Scientist: What is the starting design, and how does it sit? The target is a Burkholderiales protein with a surface-adhesin protein E-like domain.

Target sequence: MKKWSVCLLLICAAGSAAANWVRVRGDGVVTVLADPSTIVRSGDMVKMWSVINYAQPRIAPDGKAYSSSRQQLEFDCVENQSRSLFFSRHTDFTGWGDVIYRNESPGSWSPAPPGSVGAALRKFACHLP

Starting binder: SPDAEFEAGFVDPPKEEALAAIRAIRSPAERRERIREYRDYIAVLERMLRENPDDEQARERLRAALRDLRVLLAM

This is the structural model for those sequences.
Amino acid sequence: MKKWSVCLLLICAAGSAAANWVRVRGDGVVTVLADPSTIVRSGDMVKMWSVINYAQPRIAPDGKAYSSSRQQLEFDCVENQSRSLFFSRHTDFTGWGDVIYRNESPGSWSPAPPGSVGAALRKFACHLP
Amino acid sequence: SPDAEFEAGFVDPPKEEALAAIRAIRSPAERRERIREYRDYIAVLERMLRENPDDEQARERLRAALRDLRVLLAM
């Protein structure tokens, strides 16, 4: 494959951000997007990247405004347990703009409350009803 | 970090939001599934409290989950 063709495919993927993002949940306050192409399965565990877009900018404790978060979550598809592996906050939608916060430390395993964003993402990643 | 867990959607909604979402359920199938989800969630929390009886966050979450389940069962 020519290098030009590979670059074109990457540009098309980057220029079509909505092509990889599936809307899992949304209202007038938040929109939750998941990228099924980022799913990695290992036994009963699944990892997936997601984005939360905020209709109104959120203010972090240090006073910086952000309009999206981007995170990699890990889900146990057998028992209701999830954790974060990474997240970042961004000044623009869908992980665009400046990064104003980043955390690369895995969180503790925790059950997602029914009807929560975490529960919806787990159902999506694990193909659960 | 607490911020990572908070931002990843592990925050319990305020009582009023949780109950409004429950009362907005229109489908009997959705209601049955939500009941099943609450029972599973409660079972996980009860196991966590058996392993660590001093887990105040799990206790608070269990209290809220039992409240919500009671409303679901009454619908």

Colleague: It is a helical minibinder of 75 residues. All structures and binding effects here are computed, and only experiments could confirm them.

On binder helix 3, Glu37, Tyr38, Tyr41, Val44 and Met48 cover the target's proline-rich loop, Pro111 to Pro114. Binder Glu37 and Arg47 form salt bridges with target Lys123 and Glu79. Helix 1 makes a backbone hydrogen bond to target Gly118, and helix 4 reaches target Ser110.

Scientist: Take D3V with E37W. Binder Asp3 grazes target Phe87 and Tyr101, while Glu37 meets Pro114 and Lys123. How does this candidate compare with the start, our first parent?

Colleague: Its predicted affinity falls far short, so the parent stays. Val3 brushes target Phe87 and Asn103. Trp37 still rests on target Pro114 but cannot form the salt bridge, a plausible cost, though the edits aren't separated.

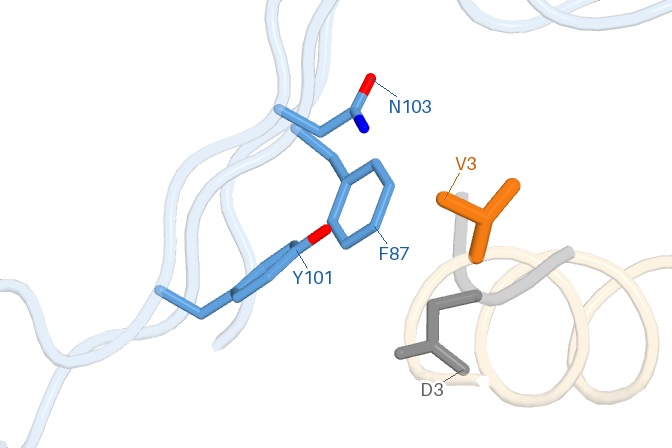
D3V near target Phe87, Tyr101 and Asn103, with the old side chain gray, the new one orange and target residues blue. These views use one predicted model apiece and draw its polar contacts as dashes; only those that persist from model to model count as bonds in the text.

Scientist: Binder Val11 skims target Pro113, and Arg47 pairs with Glu79. Is binding impaired by V11I with R47Y?

Colleague: Yes, in the prediction. Neither new residue keeps a steady contact, and binder Arg61 loses its hydrogen bond. Tyrosine lacks the positive charge that suits target Glu79, which may explain the drop.

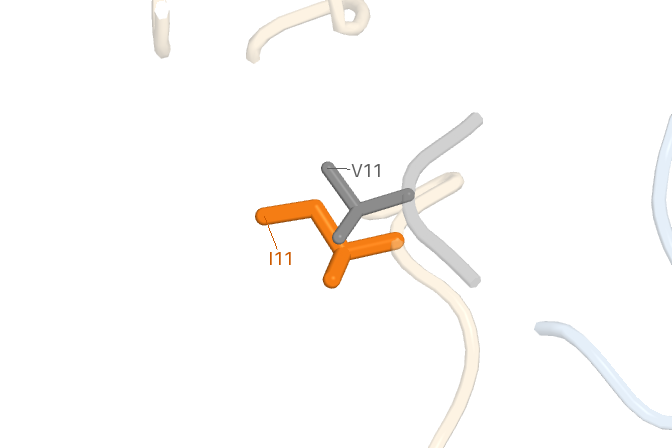
V11I, with no target residue close enough to draw.

Scientist: How does the binder fare following E37K and R61H? The old residues bond with target Lys123 and Ser110, respectively.

Colleague: It is predicted to bind far worse. No reliable pose emerges, so contacts cannot explain it. Putting lysine opposite a target lysine could replace attraction with repulsion.

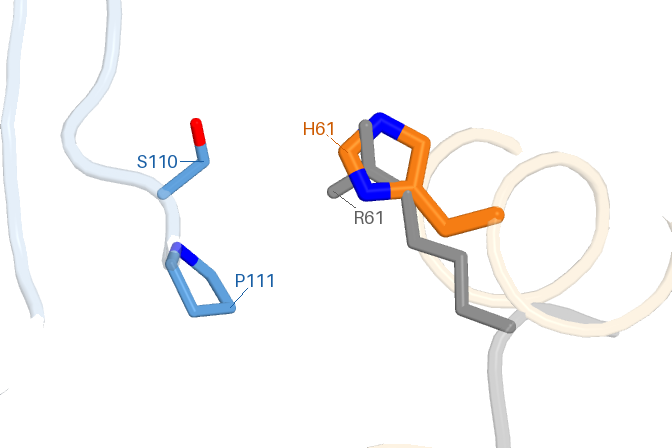
R61H beside target Ser110 and Pro111.

Scientist: Binder Asp3 makes only its glancing contacts, and Ala8 has no steady partner. With D3M and A8N, would binding remain the same?

Colleague: Yes, roughly, as modelled. Neither replacement engages the target, so there is probably little to gain or lose. We keep the parent.

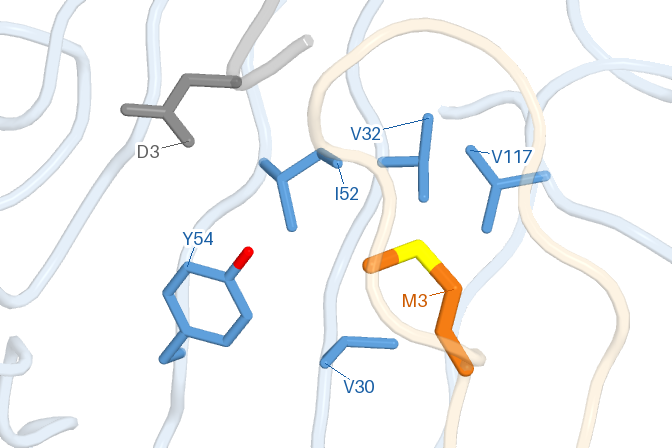
D3M, with the old binder laid onto the new pose and target Val30, Val32, Ile52, Tyr54 and Val117 drawn.

Scientist: How does E7P with L45M compare? Binder Glu7 has no regular contact, and Leu45 only brushes target Pro111.

Colleague: It falls short in predicted affinity, although Pro7 packs against target Gln71 and Phe87, and Met45 against Pro111. Proline lacks the backbone NH that a helix uses, so it may strain helix 1.

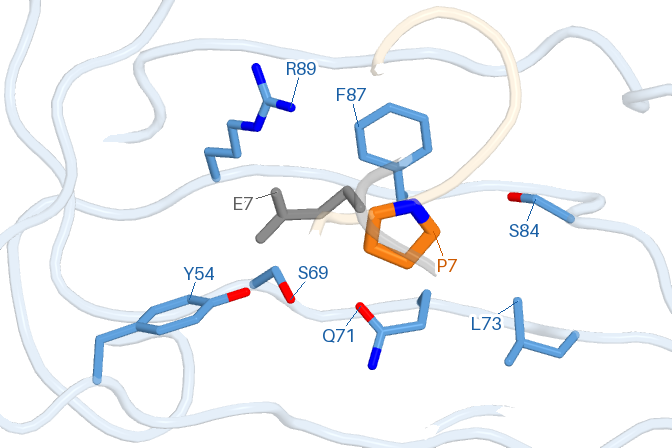
E7P among target residues including Gln71, Leu73 and Phe87.

Scientist: Binder Ser1 is free of the target, and Asp12 lies against its Pro113. Do S1G and D12N impair binding?

Colleague: No, predicted binding is preserved, and the parent stands. Gly1 stays free and Asn12 loosens, while binder Glu5 and Phe6 reach target Arg89 and Arg83. Those changes may offset each other.

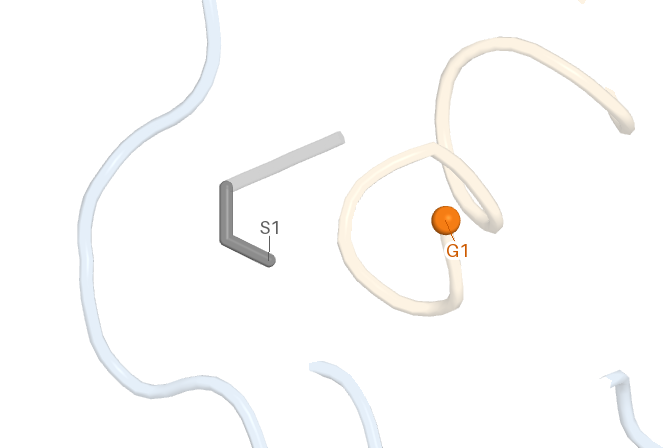
S1G, with the old binder laid onto the new pose and no target residue within drawing range.

Scientist: Neither binder Pro2 nor Ala21 has a steady contact. What follows from P2D with A21Q?

Colleague: It is predicted to bind better and becomes the parent. Asp2 finds no partner, but Gln21, on helix 2, packs against target Gly115 and hydrogen-bonds to its backbone. Glycine leaves its backbone accessible to a long polar side chain, which may be the benefit. Binder Glu7, Gly9 and Glu33 also gain contacts, so credit is uncertain.

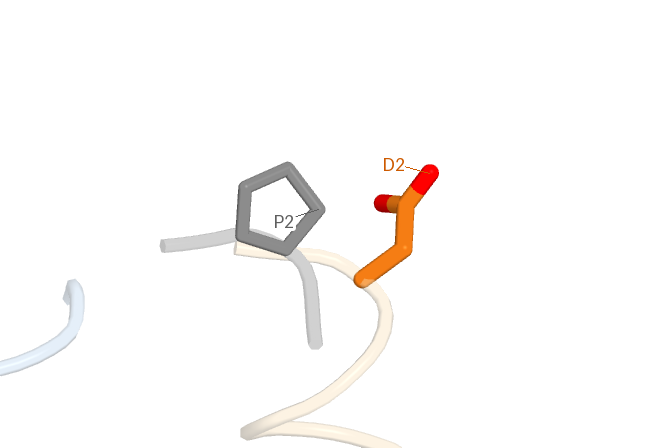
P2D, with no target residue near enough to show.

Scientist: Binder Val44 sits on target Pro111, and Arg61 bonds to Ser110. Would V44A with R61N leave binding unchanged?

Colleague: No, it is expected to decrease. Ala44 still touches the proline, but the shorter Asn61 loses its bond. The pose shifts, and binder Glu7 gives up hydrogen bonds to target Tyr54, Tyr66 and Ser69. Smaller side chains may brace the loop less well.

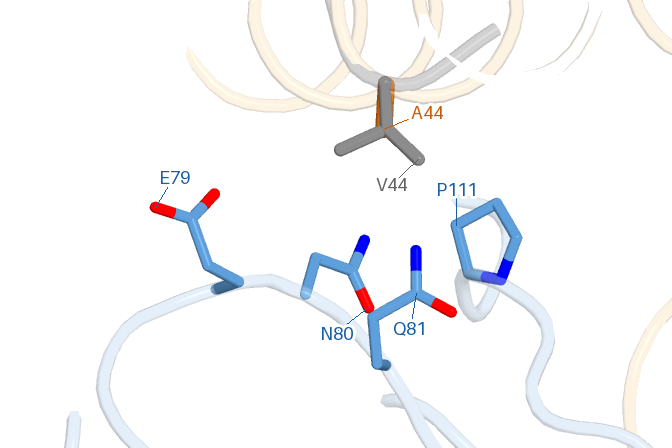
V44A near target Glu79, Asn80, Gln81 and Pro111.

Scientist: Binder Ala8 now packs against target Leu73, and Pro13 skims Pro113 to Gly115. How does A8N with P13W compare?

Colleague: It falls below the parent in the prediction. Asn8 loses contact, Trp13 lies on target Gly115 and Ser116, and the pose moves, again costing binder Glu7 its bonds. The bulky ring may displace the binder, though A8N, seemingly harmless earlier, now removes a contact too.

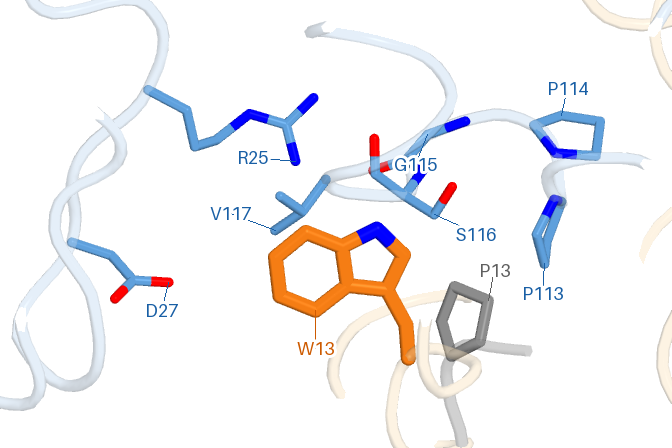
P13W beside the target stretch from Pro113 to Val117.

Scientist: Is binding impaired by Q21G with Y38L? Binder Gln21 holds target Gly115, and Tyr38 covers Pro114.

Colleague: Yes, the model has it weaker. Leu38 still touches the proline, but Gly21 has no side chain to bond with. Losing that bond or the aromatic face could be responsible, and glycine also tends to destabilize helices.

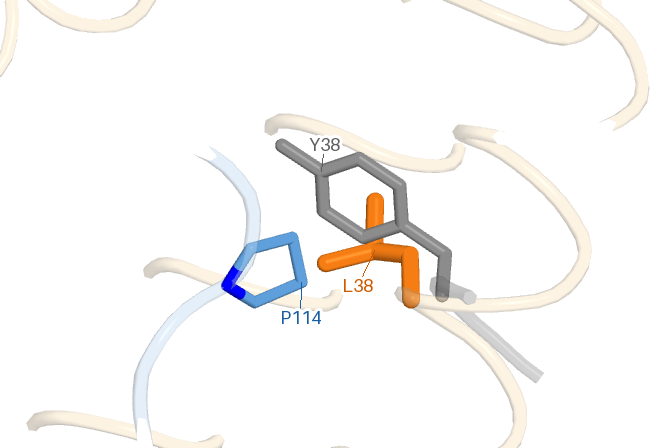
Y38L beside target Pro114.

Scientist: Binder Gly9 bonds through its backbone to target Ser116 and Gly118. Phe10 packs against target Ser82, Arg83, Ala112 and Gly118. What happens following G9E and F10I?

Colleague: Predicted binding improves, making this the parent. The pose shifts: Glu9 packs against target Tyr54 and pairs with Arg58, while Ile10 takes over the backbone bond to Gly118. Binder Asp2 now reaches target Pro61, Arg89 and Tyr101. Matching acids to these arginines probably outweighs the hydrogen bonds binder Glu7 loses, though neither edit is isolated.

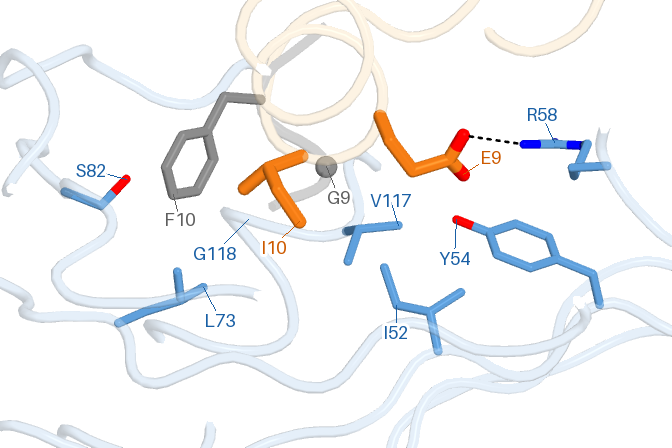
G9E and F10I near target Tyr54, Arg58, Leu73 and Gly118.

Scientist: Binder Pro13 now rests on target Pro113 and Ser116, with Tyr38 still on Pro114. Would binding stay level with P13N and Y38M?

Colleague: No, the computed affinity drops. Met38 keeps contact, Asn13 doesn't, and a shifted pose pulls binder Asp2 from its partners. Proline's rigidity may help position helix 1, and a flexible methionine may cover a target proline less well than a ring.

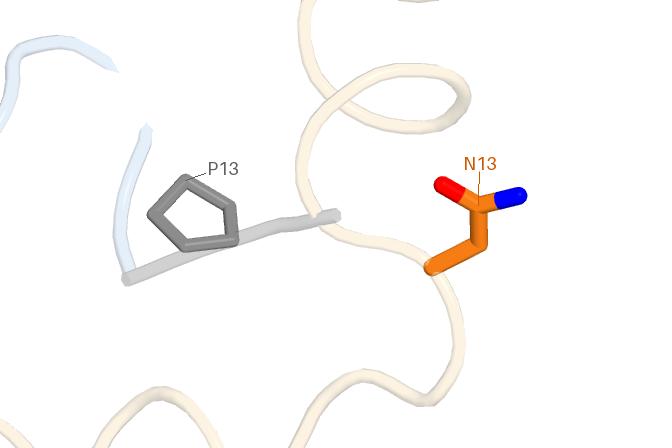
P13N, with the old binder laid onto the new pose and no target residue close enough to appear.

Scientist: How does R34M with E37I compare? Both old residues touch target Pro114, and Glu37 pairs with Lys123.

Colleague: It falls far short in the prediction. Met34 disengages, and Ile37 keeps the packing without the salt bridge. Hydrophobic contact again seems a poor substitute for that charge.

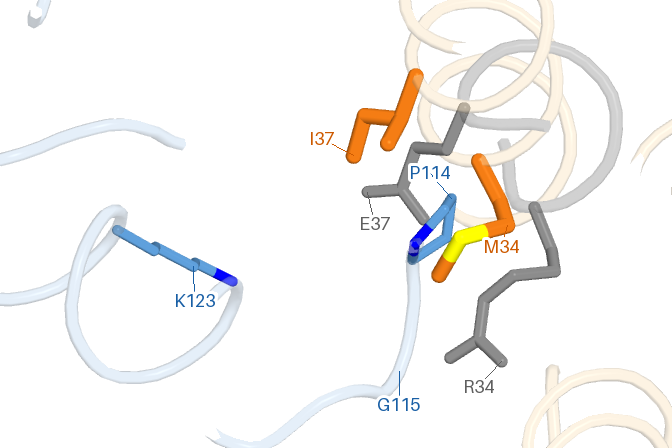
R34M and E37I near target Pro114, Gly115 and Lys123.

Scientist: And is binding impaired by E37I with R47F, replacing the partners of target Lys123 and Glu79?

Colleague: Yes, severely, as modelled. Ile37 stays on target Pro114, Phe47 has no steady contact, and both salt bridges vanish. Every candidate replacing binder Glu37 fares far worse, which implicates its charge, although each carries a second edit.

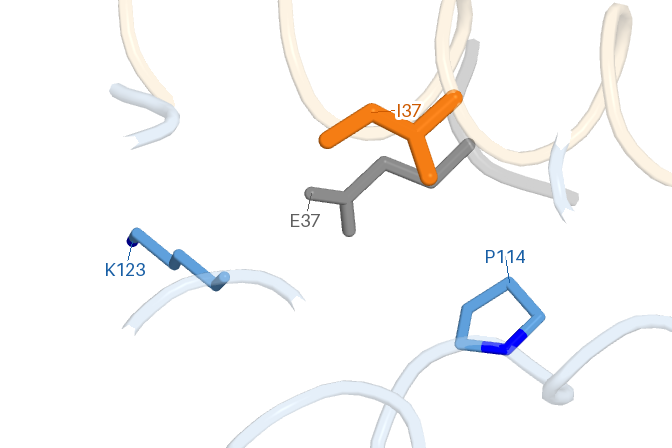
E37I beside target Pro114 and Lys123.

Scientist: Binder Glu5 packs against target Pro61 and pairs with Arg89, while Val11 touches Ala112. Where do E5R and V11T leave us?

Colleague: With weaker predicted binding. Arg5 bonds to the backbone of target Ile59, and Thr11 moves onto Pro113. The salt bridge goes, and a positive charge probably suits this arginine-bearing patch poorly.

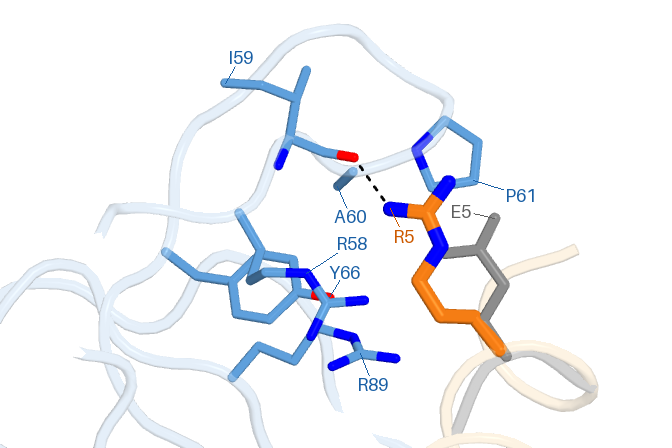
E5R near target Arg58, Ile59, Pro61 and Arg89.

Scientist: Binder Asp3 now packs against target Phe87 and hydrogen-bonds to Tyr101 and Asn103. Glu7 bonds to target Ser110. Would binding hold with D3Y and E7L?

Colleague: No, it is predicted to decrease. Tyr3 lies against target Gly107, Leu7 only grazes Ser110, and those hydrogen bonds disappear. Binder Asp3 seemed dispensable in the starting pose, but may matter now that it has partners.

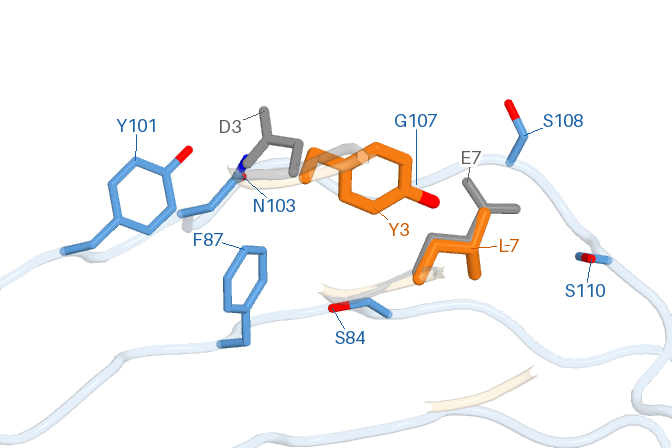
D3Y and E7L near target Phe87, Tyr101, Asn103, Gly107 and Ser110.

Scientist: How does V11Y with R34K compare? The old residues pack against target Ala112 and Pro114, respectively.

Colleague: It matches the parent closely in the prediction and isn't carried forward. Tyr11 hydrogen-bonds to target Ser82 and the Arg83 backbone, and packs along Ser110 to Ala112. But Lys34 touches only lightly, and binder Phe6 and Arg61 each lose a contact, so gains and losses may cancel.

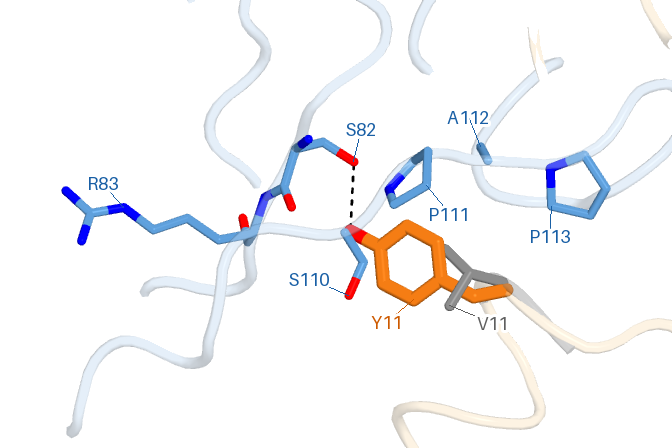
V11Y among target Ser82, Arg83 and Ser110 to Pro113.

Scientist: Which design is best overall, and what does this target want?

Colleague: The one carrying P2D, G9E, F10I and A21Q. It is predicted to bind far better than the start, with a confidently modelled interface.

Final binder: SDDAEFEAEIVDPPKEEALAQIRAIRSPAERRERIREYRDYIAVLERMLRENPDDEQARERLRAALRDLRVLLAM

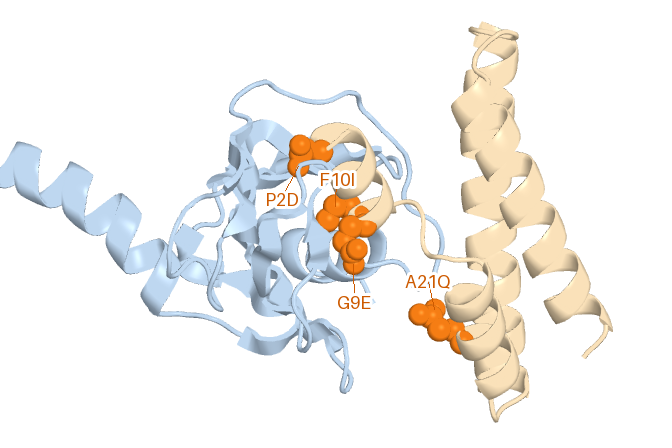
The final complex, with the target pale blue, the binder pale orange and side chains that differ from the start as orange spheres.

Colleague: The predictions favor covering the target's proline-rich loop with binder Tyr38, Tyr41, Val44, Leu45 and Met48, flanked by charge pairs: Glu37 with target Lys123, and Arg47 with target Glu79. On helix 1, they favor acids at positions 2, 5 and 9 facing target Arg89 and Arg58, hydrogen-bond acceptors at 3 and 7, and Phe6 against target Leu73 and Phe87. Binder Ile10 and Gln21 bond to the backbone of target Gly118 and Gly115, with Pro13 resting beside the loop.

They disfavor reversing those charges or trading them for hydrophobic groups, especially at position 37. They also argue against proline in the middle of helix 1, and against replacing binder Pro13 or Tyr38. Since the edits come in pairs, these preferences remain inferences.